# A nanobody against Listeria Lin2157

The nanobody covers a patch of the Listeria protein Lin2157 where short strands bring together a tyrosine, several aliphatic side chains and a glycine, bordered by loops and charged residues. Structures and outcomes alike are computed: each verdict comes from a predicted interface, with nothing measured.

Target sequence: MVKVTYDGVYVLSVKEDVPAAGILHAGDLITEIDGQSFKSSQEFIDYIHSKKVGDTVKIKYKHGNKNEEASIKLTAIDKKGTPGIGITLVDDLEHHHHHH

Starting nanobody: EVQLVESGGGLVQPGGSLRLSCVGSGRTSSIFMTGWYRQAPGQEPEFLARIVINGYINYADSVKGRFTISRDLAKSTVYLQMDYLKPEDTAVYYCNALDSETLREAWGQGTQVTVSS

This is the structural model for those sequences.
């Protein structure tokens, strides 16, 4: 197992029918959420799961060499009503998670 | 399926330079990102640099300014230029690639870099 050093979480893909569609793209690097940085994808996921569907989170991210910010409304990402952005993250590939 | 082969390692004096190559073969069109890592005996592997499909490049703080990652898409090759090498850079250097279709990482076999007078 190789220890991975994070500057954030990489977006692998974005669902078509979520508010993040057209805002986030594959290859984007998310660095902050609601003004907080995080040291693992699990911290990012835990923060989102502490919110509710319909809440808005503010993210900072890198798109290529550009620094960007966006507000994204959380939606239900599964039948349990788990709040999420509707993205797949690179770190989730080791744990087979598809959406957050 | 992607196969990776590293090359370019060797023995170099302190202050010297080496360029490592990571040549991909097989289904390289689905590679999402390619990275370089190193491991010295008895130590944890260390991330060095990565290049993402959209061209974003990230470096570990320990090698910023000395190491440069680049790619030649036509040759399916990713490079690591290492300058001002120090004895502490002695390690086996590995490349890896994340395949967006299989969601698995592919690893090369590694290439030894030894920095010694």
């Amino acid at each position: 197992m190789v220890k991975v050093t994070y500057d954030g979480v990489y977006v692998l893909s974005v669902k078509e029918d979520v508010p993040a569609a057209g805002i986030l793209h594959a290859g984007d690097l998310i660095t902050e959420i609601d003004g907080q940085s995080f040291k693992s994808s699990q911290e990012f996921i835990d923060y989102i799961h502490s919110k509710k569907v319909g809440d808005t989170v503010k993210i900072k991210y890198k798109h290529g060499n550009k620094n960007e910010e966006a507000s994204i409304k959380l939606t239900a990402i599964d039948k349990k009503g788990t709040p999420g952005i509707g993205i797949t993250l690179v770190d989730d590939l080791e744990h087979h998670h598809h959406h957050h | 399926e992607v196969q990776l082969v590293e090359s370019g390692g060797g023995l170099v004096q302190p202050g010297g330079s080496l360029r490592l190559s990571c040549v991909g073969s097989g289904r390289t069109s689905s590679i999402f990102m390619t990275g370089w890592y190193r491991q010295a005996p008895g130590q944890e592997p260390e991330f060095l640099a990565r290049i993402v499909i959209n061209g974003y490049i990230n470096y570990a703080d320990s090698v910023k300014g000395r190491f440069t990652i680049s790619r030649d898409l036509a040759k399916s090759t990713v490079y690591l230029q290492m300058d001002y090498l120090k004895p502490e850079d002695t390690a086996v250097y590995y490349c890896n690639a994340l395949d967006s279709e299989t969601l698995r990482e592919a690893w090369g076999q590694g290439t030894q870099v030894t920095v010694s007078s």

Numbering is sequential along each chain, with no antibody scheme applied. All substitutions are in the binder. Each variant is built on and compared with the reference, the best design up to that point.

## Variant 1

Q: What follows from F32→H in CDR1 and N54→R in CDR2?

A: The variant ranks lower. In the reference, binder F32 rests against target Y10, L12, A26, G27 and V90, while binder N54 hydrogen-bonds to the target G27 backbone. Polar histidine may suit that largely nonpolar patch poorly, but the variant has no reliable pose, and either substitution could be responsible.

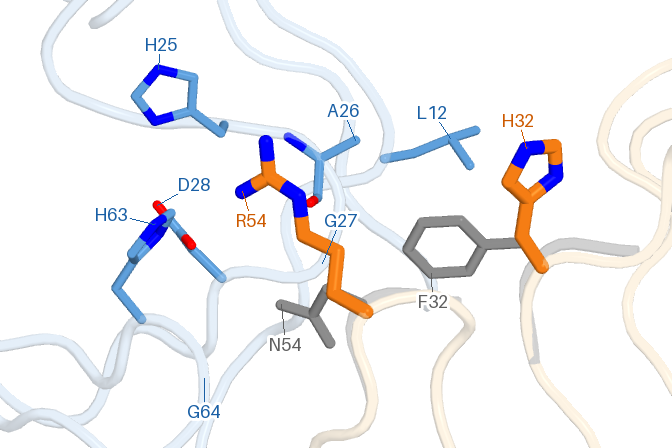
F32→H and N54→R near target L12, A26 and G27, overlaid on the earlier pose, with old side chains gray, new ones orange and target residues blue. Only one of the repeated predictions is pictured each time, with dashes for its possible hydrogen bonds; the discussion ignores those that don't recur across predictions.

## Variant 2

Q: How do F32→M and M33→F fare in CDR1?

A: The swap is predicted to be damaging. Both original side chains touch target Y10, and the variant cannot be placed with confidence. Since the pair keeps its overall hydrophobicity, the position of the ring probably matters.

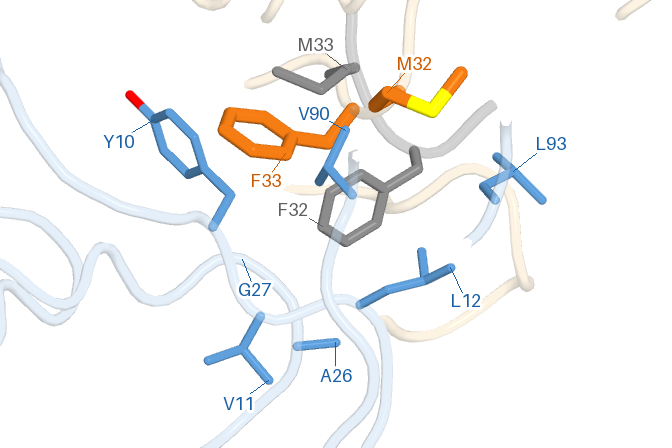
F32→M and M33→F beside target Y10, L12 and V90.

## Variant 3

Q: What comes of M33→V in CDR1 with V52→L in CDR2?

A: A large predicted loss. Binder M33 and V52 both lie against target Y10, and V52 also meets target G27. Shortening one while lengthening the other may spoil the fit around the tyrosine, though no dependable pose confirms this.

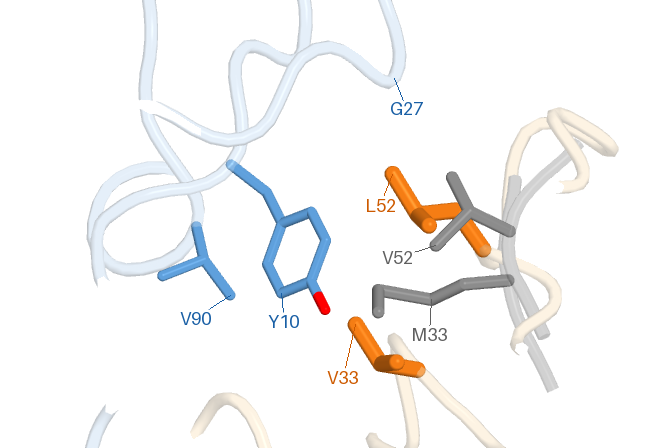
M33→V and V52→L around target Y10 and G27.

## Variant 4

Q: What is the effect of N58→R in CDR2 and E105→Q in CDR3?

A: The pair ranks higher and becomes the reference. Binder N58 hydrogen-bonds to target D7; the longer, positive arginine forms salt bridges with target D7 and D92 and a hydrogen bond to the target T5 backbone.

Binder E105 has no consistent partner, whereas Q105 touches and hydrogen-bonds to target H95, part of an apparent purification tag. Both substitutions make the binder less negative near an acidic surface, and either may help.

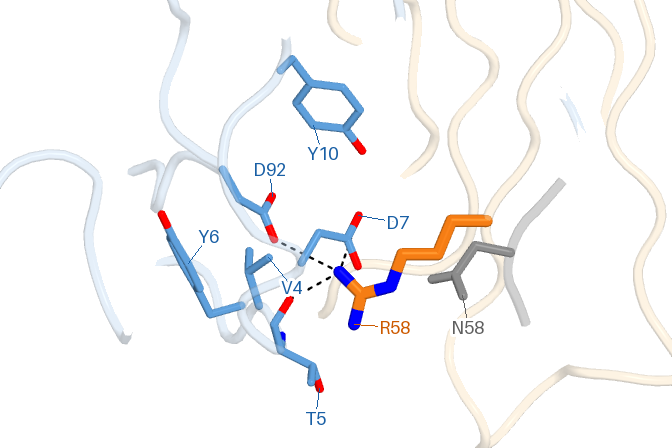
N58→R with target T5, D7 and D92.

## Variant 5

Q: Where do Y56→R and I57→T in CDR2 leave the design?

A: It ranks far lower, with no trustworthy pose. Binder Y56 lies across target Y10, L29, K62 and G64, while binder I57 only grazes target N65. Arginine could be repelled by the lysine, although the threonine's share is unknown.

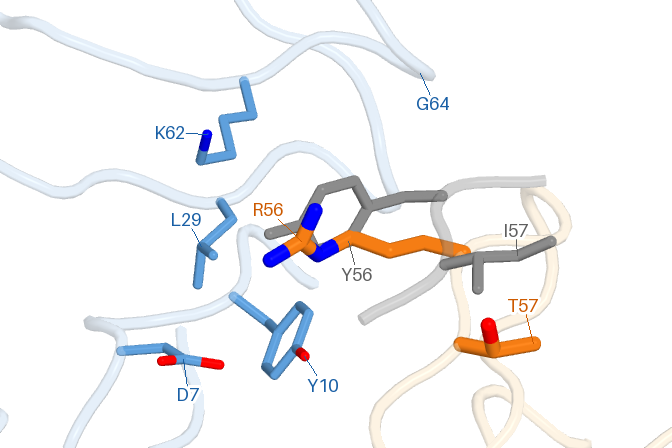
Y56→R and I57→T near target Y10, L29 and K62.

## Variant 6

Q: What happens with V52→T, Y56→N and R58→S, all in CDR2?

A: They are predicted to be tolerated, ranking about level, and the reference stays. In a shifted pose, binder T52 keeps target Y10 but leaves G27. Binder N56 trades the tyrosine's broad packing for hydrogen bonds to the target K62 and G64 backbones. Binder S58 replaces salt bridges with hydrogen bonds to target D7 and Y10. The new bonds plausibly offset what is lost.

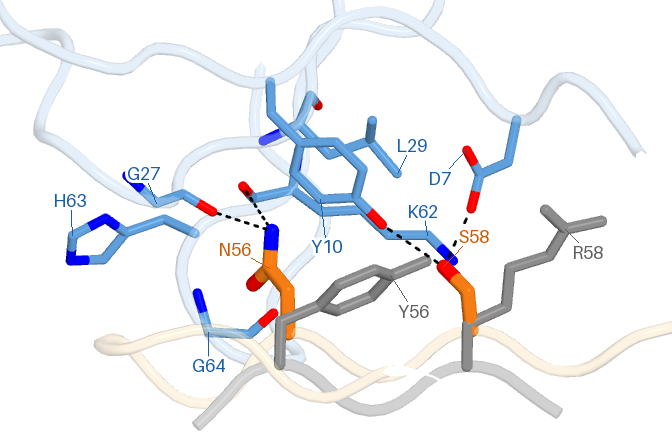
Y56→N and R58→S with target D7, Y10, K62 and G64.

## Variant 7

Q: How does the design respond to R50→G in CDR2 and L98→I in CDR3?

A: It ranks lower. In the reference, binder R50 pairs with target D7 and D92, and binder L98 leans on target V90. Glycine cannot form salt bridges, and isoleucine reshapes a hydrophobic contact. The pose is too uncertain to separate these effects.

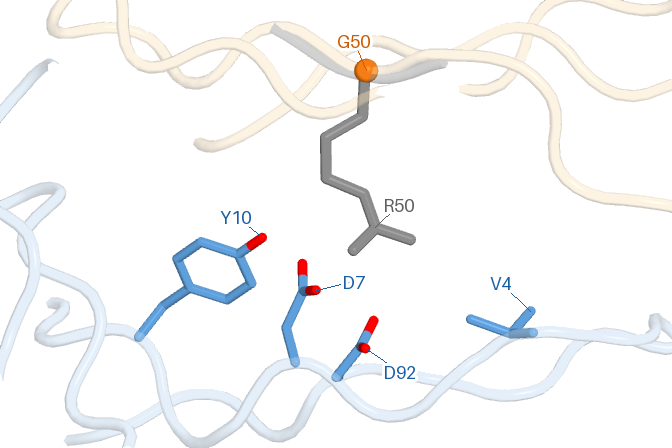
R50→G near target D7 and D92, overlaid on the earlier pose.

## Variant 8

Q: What do R50→N, V52→S and N54→Y do to CDR2?

A: They bring a large predicted loss, and no reliable pose emerges. The substitutions remove the charge facing target D7 and D92, a nonpolar contact with target Y10, and the amide bonded to target G27. Any of these could contribute.

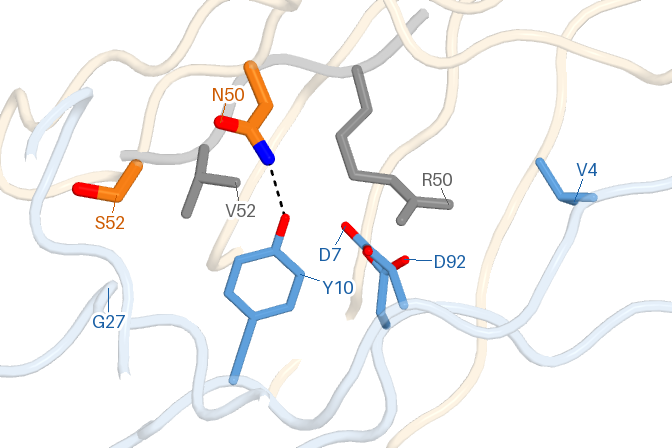
R50→N and V52→S near target D7, Y10, G27 and D92.

## Variant 9

Q: What is the outcome of R50→S and I53→V in CDR2?

A: This variant ranks far lower and cannot be confidently placed. Binder I53 merely brushes target A26, and valine is a conservative replacement, so losing the arginine opposite target D7 and D92 is the likelier cause. Every replacement of binder R50 accompanies a loss, though none is tested alone.

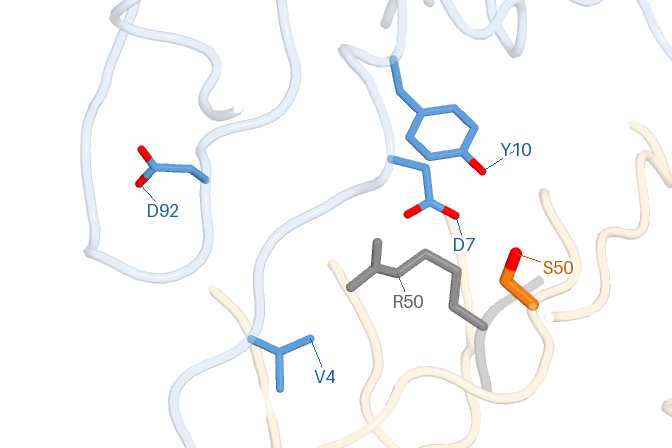
R50→S beside target D7 and D92.

## Variant 10

Q: How do F32→I, Y56→D and L98→A, one in each CDR, turn out?

A: They are predicted to be severely damaging. Binder F32 covers target Y10, V11, L12 and G27; binder Y56 reaches target L29 and K62; binder L98 meets target V90. Shrinking all three may strip too much nonpolar surface, but no dependable pose shows which matters most.

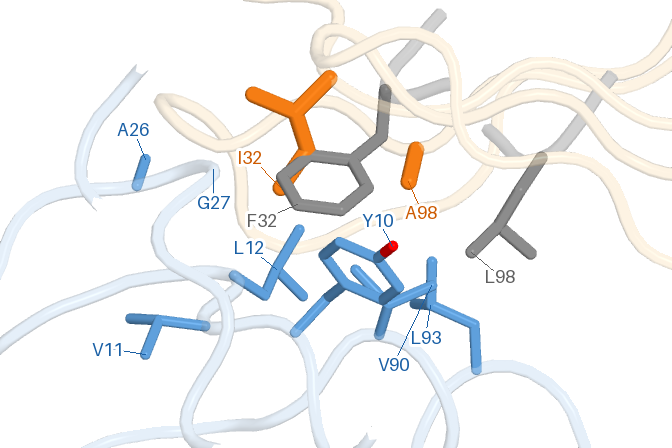
F32→I and L98→A near target Y10, L12 and V90.

## Variant 11

Q: What results from V52→K and R58→S in CDR2?

A: A large predicted loss, without a credible pose. Serine gives up the salt bridges to target D7 and D92, yet it is tolerated in variant 6. Suspicion therefore falls on the lysine, which puts a long, charged chain where binder V52 sits against target Y10 and G27.

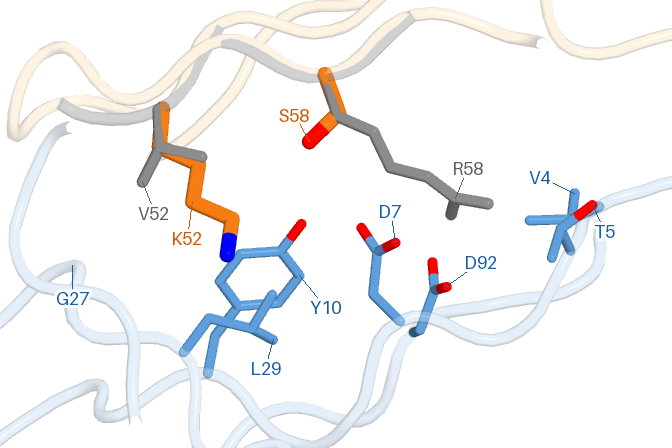
V52→K and R58→S near target D7, Y10 and G27, overlaid on the earlier pose.

## Variant 12

Q: How does the design fare with N54→G and Y56→G in CDR2?

A: The glycines are predicted to be advantageous and give the new reference. The hydrogen bond to target G27 and the tyrosine's packing both disappear, leaving only light contact around target G64 and N65. However, the pose shifts: binder F32 gains target V90, binder I53 settles on target A26, and the binder I57 backbone hydrogen-bonds to target N65. A less bulky, more flexible loop may allow this reseating.

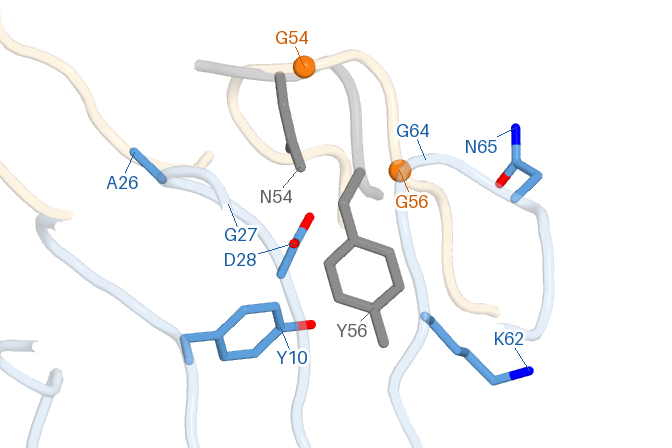
N54→G and Y56→G with target G27, K62, G64 and N65.

## Variant 13

Q: What follows from G54→L and R58→F in CDR2?

A: The variant ranks far lower. Binder L54 gains target A26, and binder F58 lies against target Y10, L29 and K62. But the arginine's salt bridge to target D7 goes, the pose moves, and binder L103 loses target L12. The added bulk may displace the binder at a cost that outweighs the new packing.

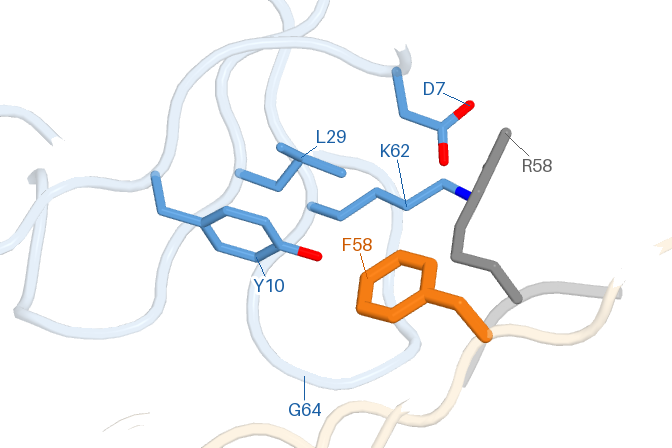
R58→F among target D7, Y10, L29 and K62.

## Variant 14

Q: What comes of M33→I in CDR1 with G54→N and R58→A in CDR2?

A: The ranking is about unchanged, so the reference stays. Binder I33 touches target Y6 and Y10 as methionine does, and binder N54 restores the hydrogen bond to target G27. Alanine at 58 has no lasting contact, shedding both the salt bridge to target D7 and an unfavorable approach to target K62. Gains and losses seem to cancel.

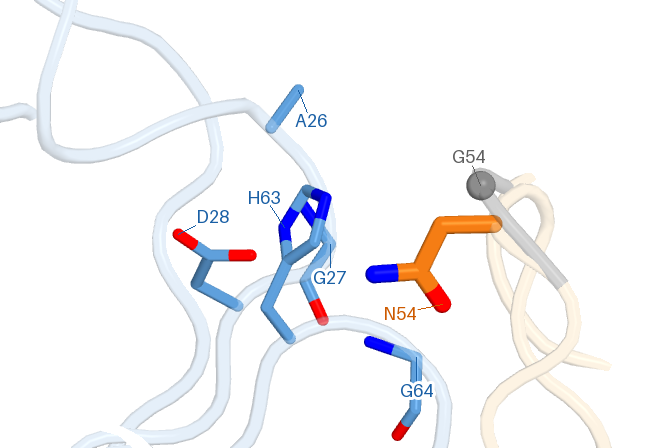
G54→N beside target A26, G27 and G64.

## Variant 15

Q: What is the effect of G56→Y in CDR2 and S100→A in CDR3?

A: They are predicted to be damaging. The tyrosine again covers target Y10, L29, K62 and G64, and binder 100 only skims target L12 either way. Elsewhere, binder R50 trades packing on target Y10 for a salt bridge to D7, and binder L98 loses target V90. Alongside variant 12, this suggests that the ring's local contacts come at a price elsewhere.

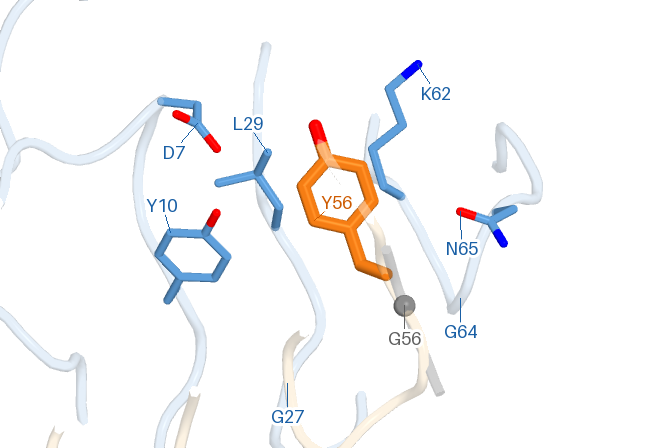
G56→Y with target Y10, L29, K62 and G64.

## Variant 16

Q: Where do M33→I in CDR1 and G54→N and R58→D in CDR2 lead?

A: To a predicted gain and a new reference. Binder I33 and N54 behave as in variant 14, which differs only in having alanine at 58, so the advantage over that variant belongs to aspartate. Since variant 12, binder R58 has sat close to the like-charged target K62; D58 forms a salt bridge with it instead. The binder I57 backbone also gains a hydrogen bond to target K62, and binder Q105 gains one to target Y6.

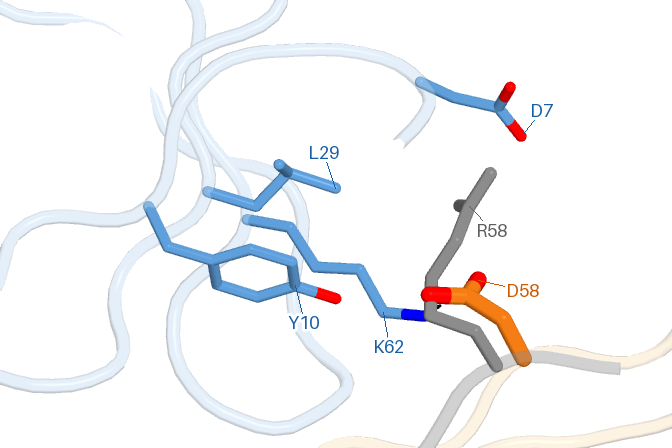
R58→D with target D7, L29 and K62.

## Variant 17

Q: How do F32→Q in CDR1 and S100→G in CDR3 fare?

A: They rank far lower and yield no reliable pose. Binder S100 hardly touches target L12, whereas binder F32 sits among target L12, A26, G27 and V90. Replacing that ring with a polar amide is the likelier cause, though glycine could also loosen CDR3.

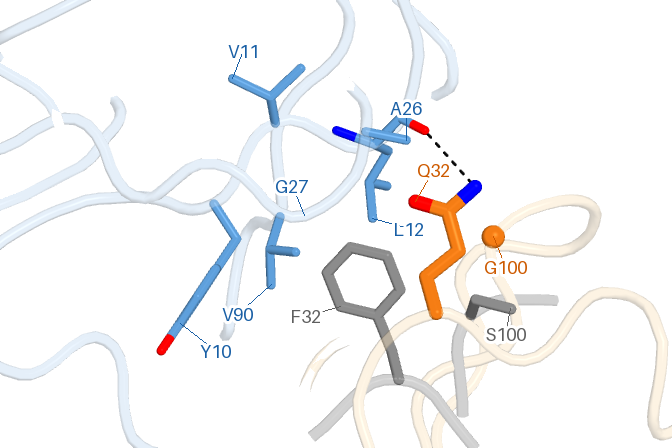
F32→Q and S100→G near target L12, A26, G27 and V90.

## The final design

The best design is variant 16, which ranks far higher than the start and has a confidently predicted interface. It carries M33→I, Y56→G, N58→D and E105→Q, with position 54 back at asparagine.

Final nanobody: EVQLVESGGGLVQPGGSLRLSCVGSGRTSSIFITGWYRQAPGQEPEFLARIVINGGIDYADSVKGRFTISRDLAKSTVYLQMDYLKPEDTAVYYCNALDSETLRQAWGQGTQVTVSS

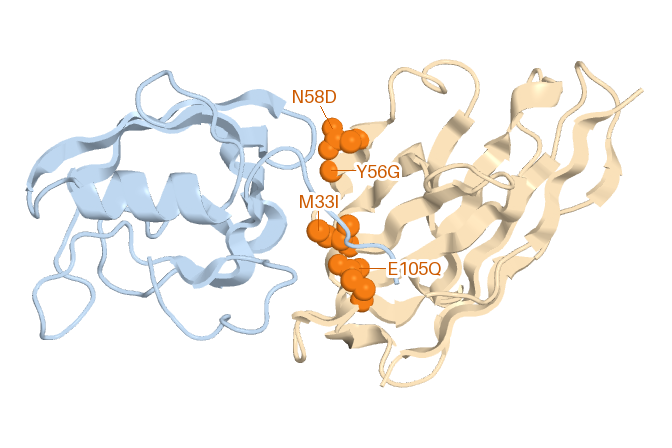
The final complex, with the target pale blue, the binder pale orange and side chains that differ from the start as orange spheres.

## What this target wants

The predictions favor a hydrophobic center: phenylalanine at binder 32 against target L12, A26, G27 and V90, isoleucine or methionine at 33 and a compact residue such as valine at 52 beside target Y10, and leucine at 98 on target V90. In the final model, binder framework residues Y37, P45 and W107 also cover target V2 and V4.

Around that center, they favor arginine at binder 50, asparagine or glycine at 54, and glutamine at 105 near target Y6. Glycine at 56 appears to let the CDR2 backbone approach target K62 and N65. The preferred charge at 58 depends on the pose: arginine suits target D7 and D92 early on, but aspartate suits target K62 once the loop reseats.

The predicted losses argue against replacing binder F32 or R50, lengthening 52, adding bulk at 54, or placing a charge at 56 or an aromatic ring at 58. Each of these occurs alongside other substitutions, so the warnings remain inferences.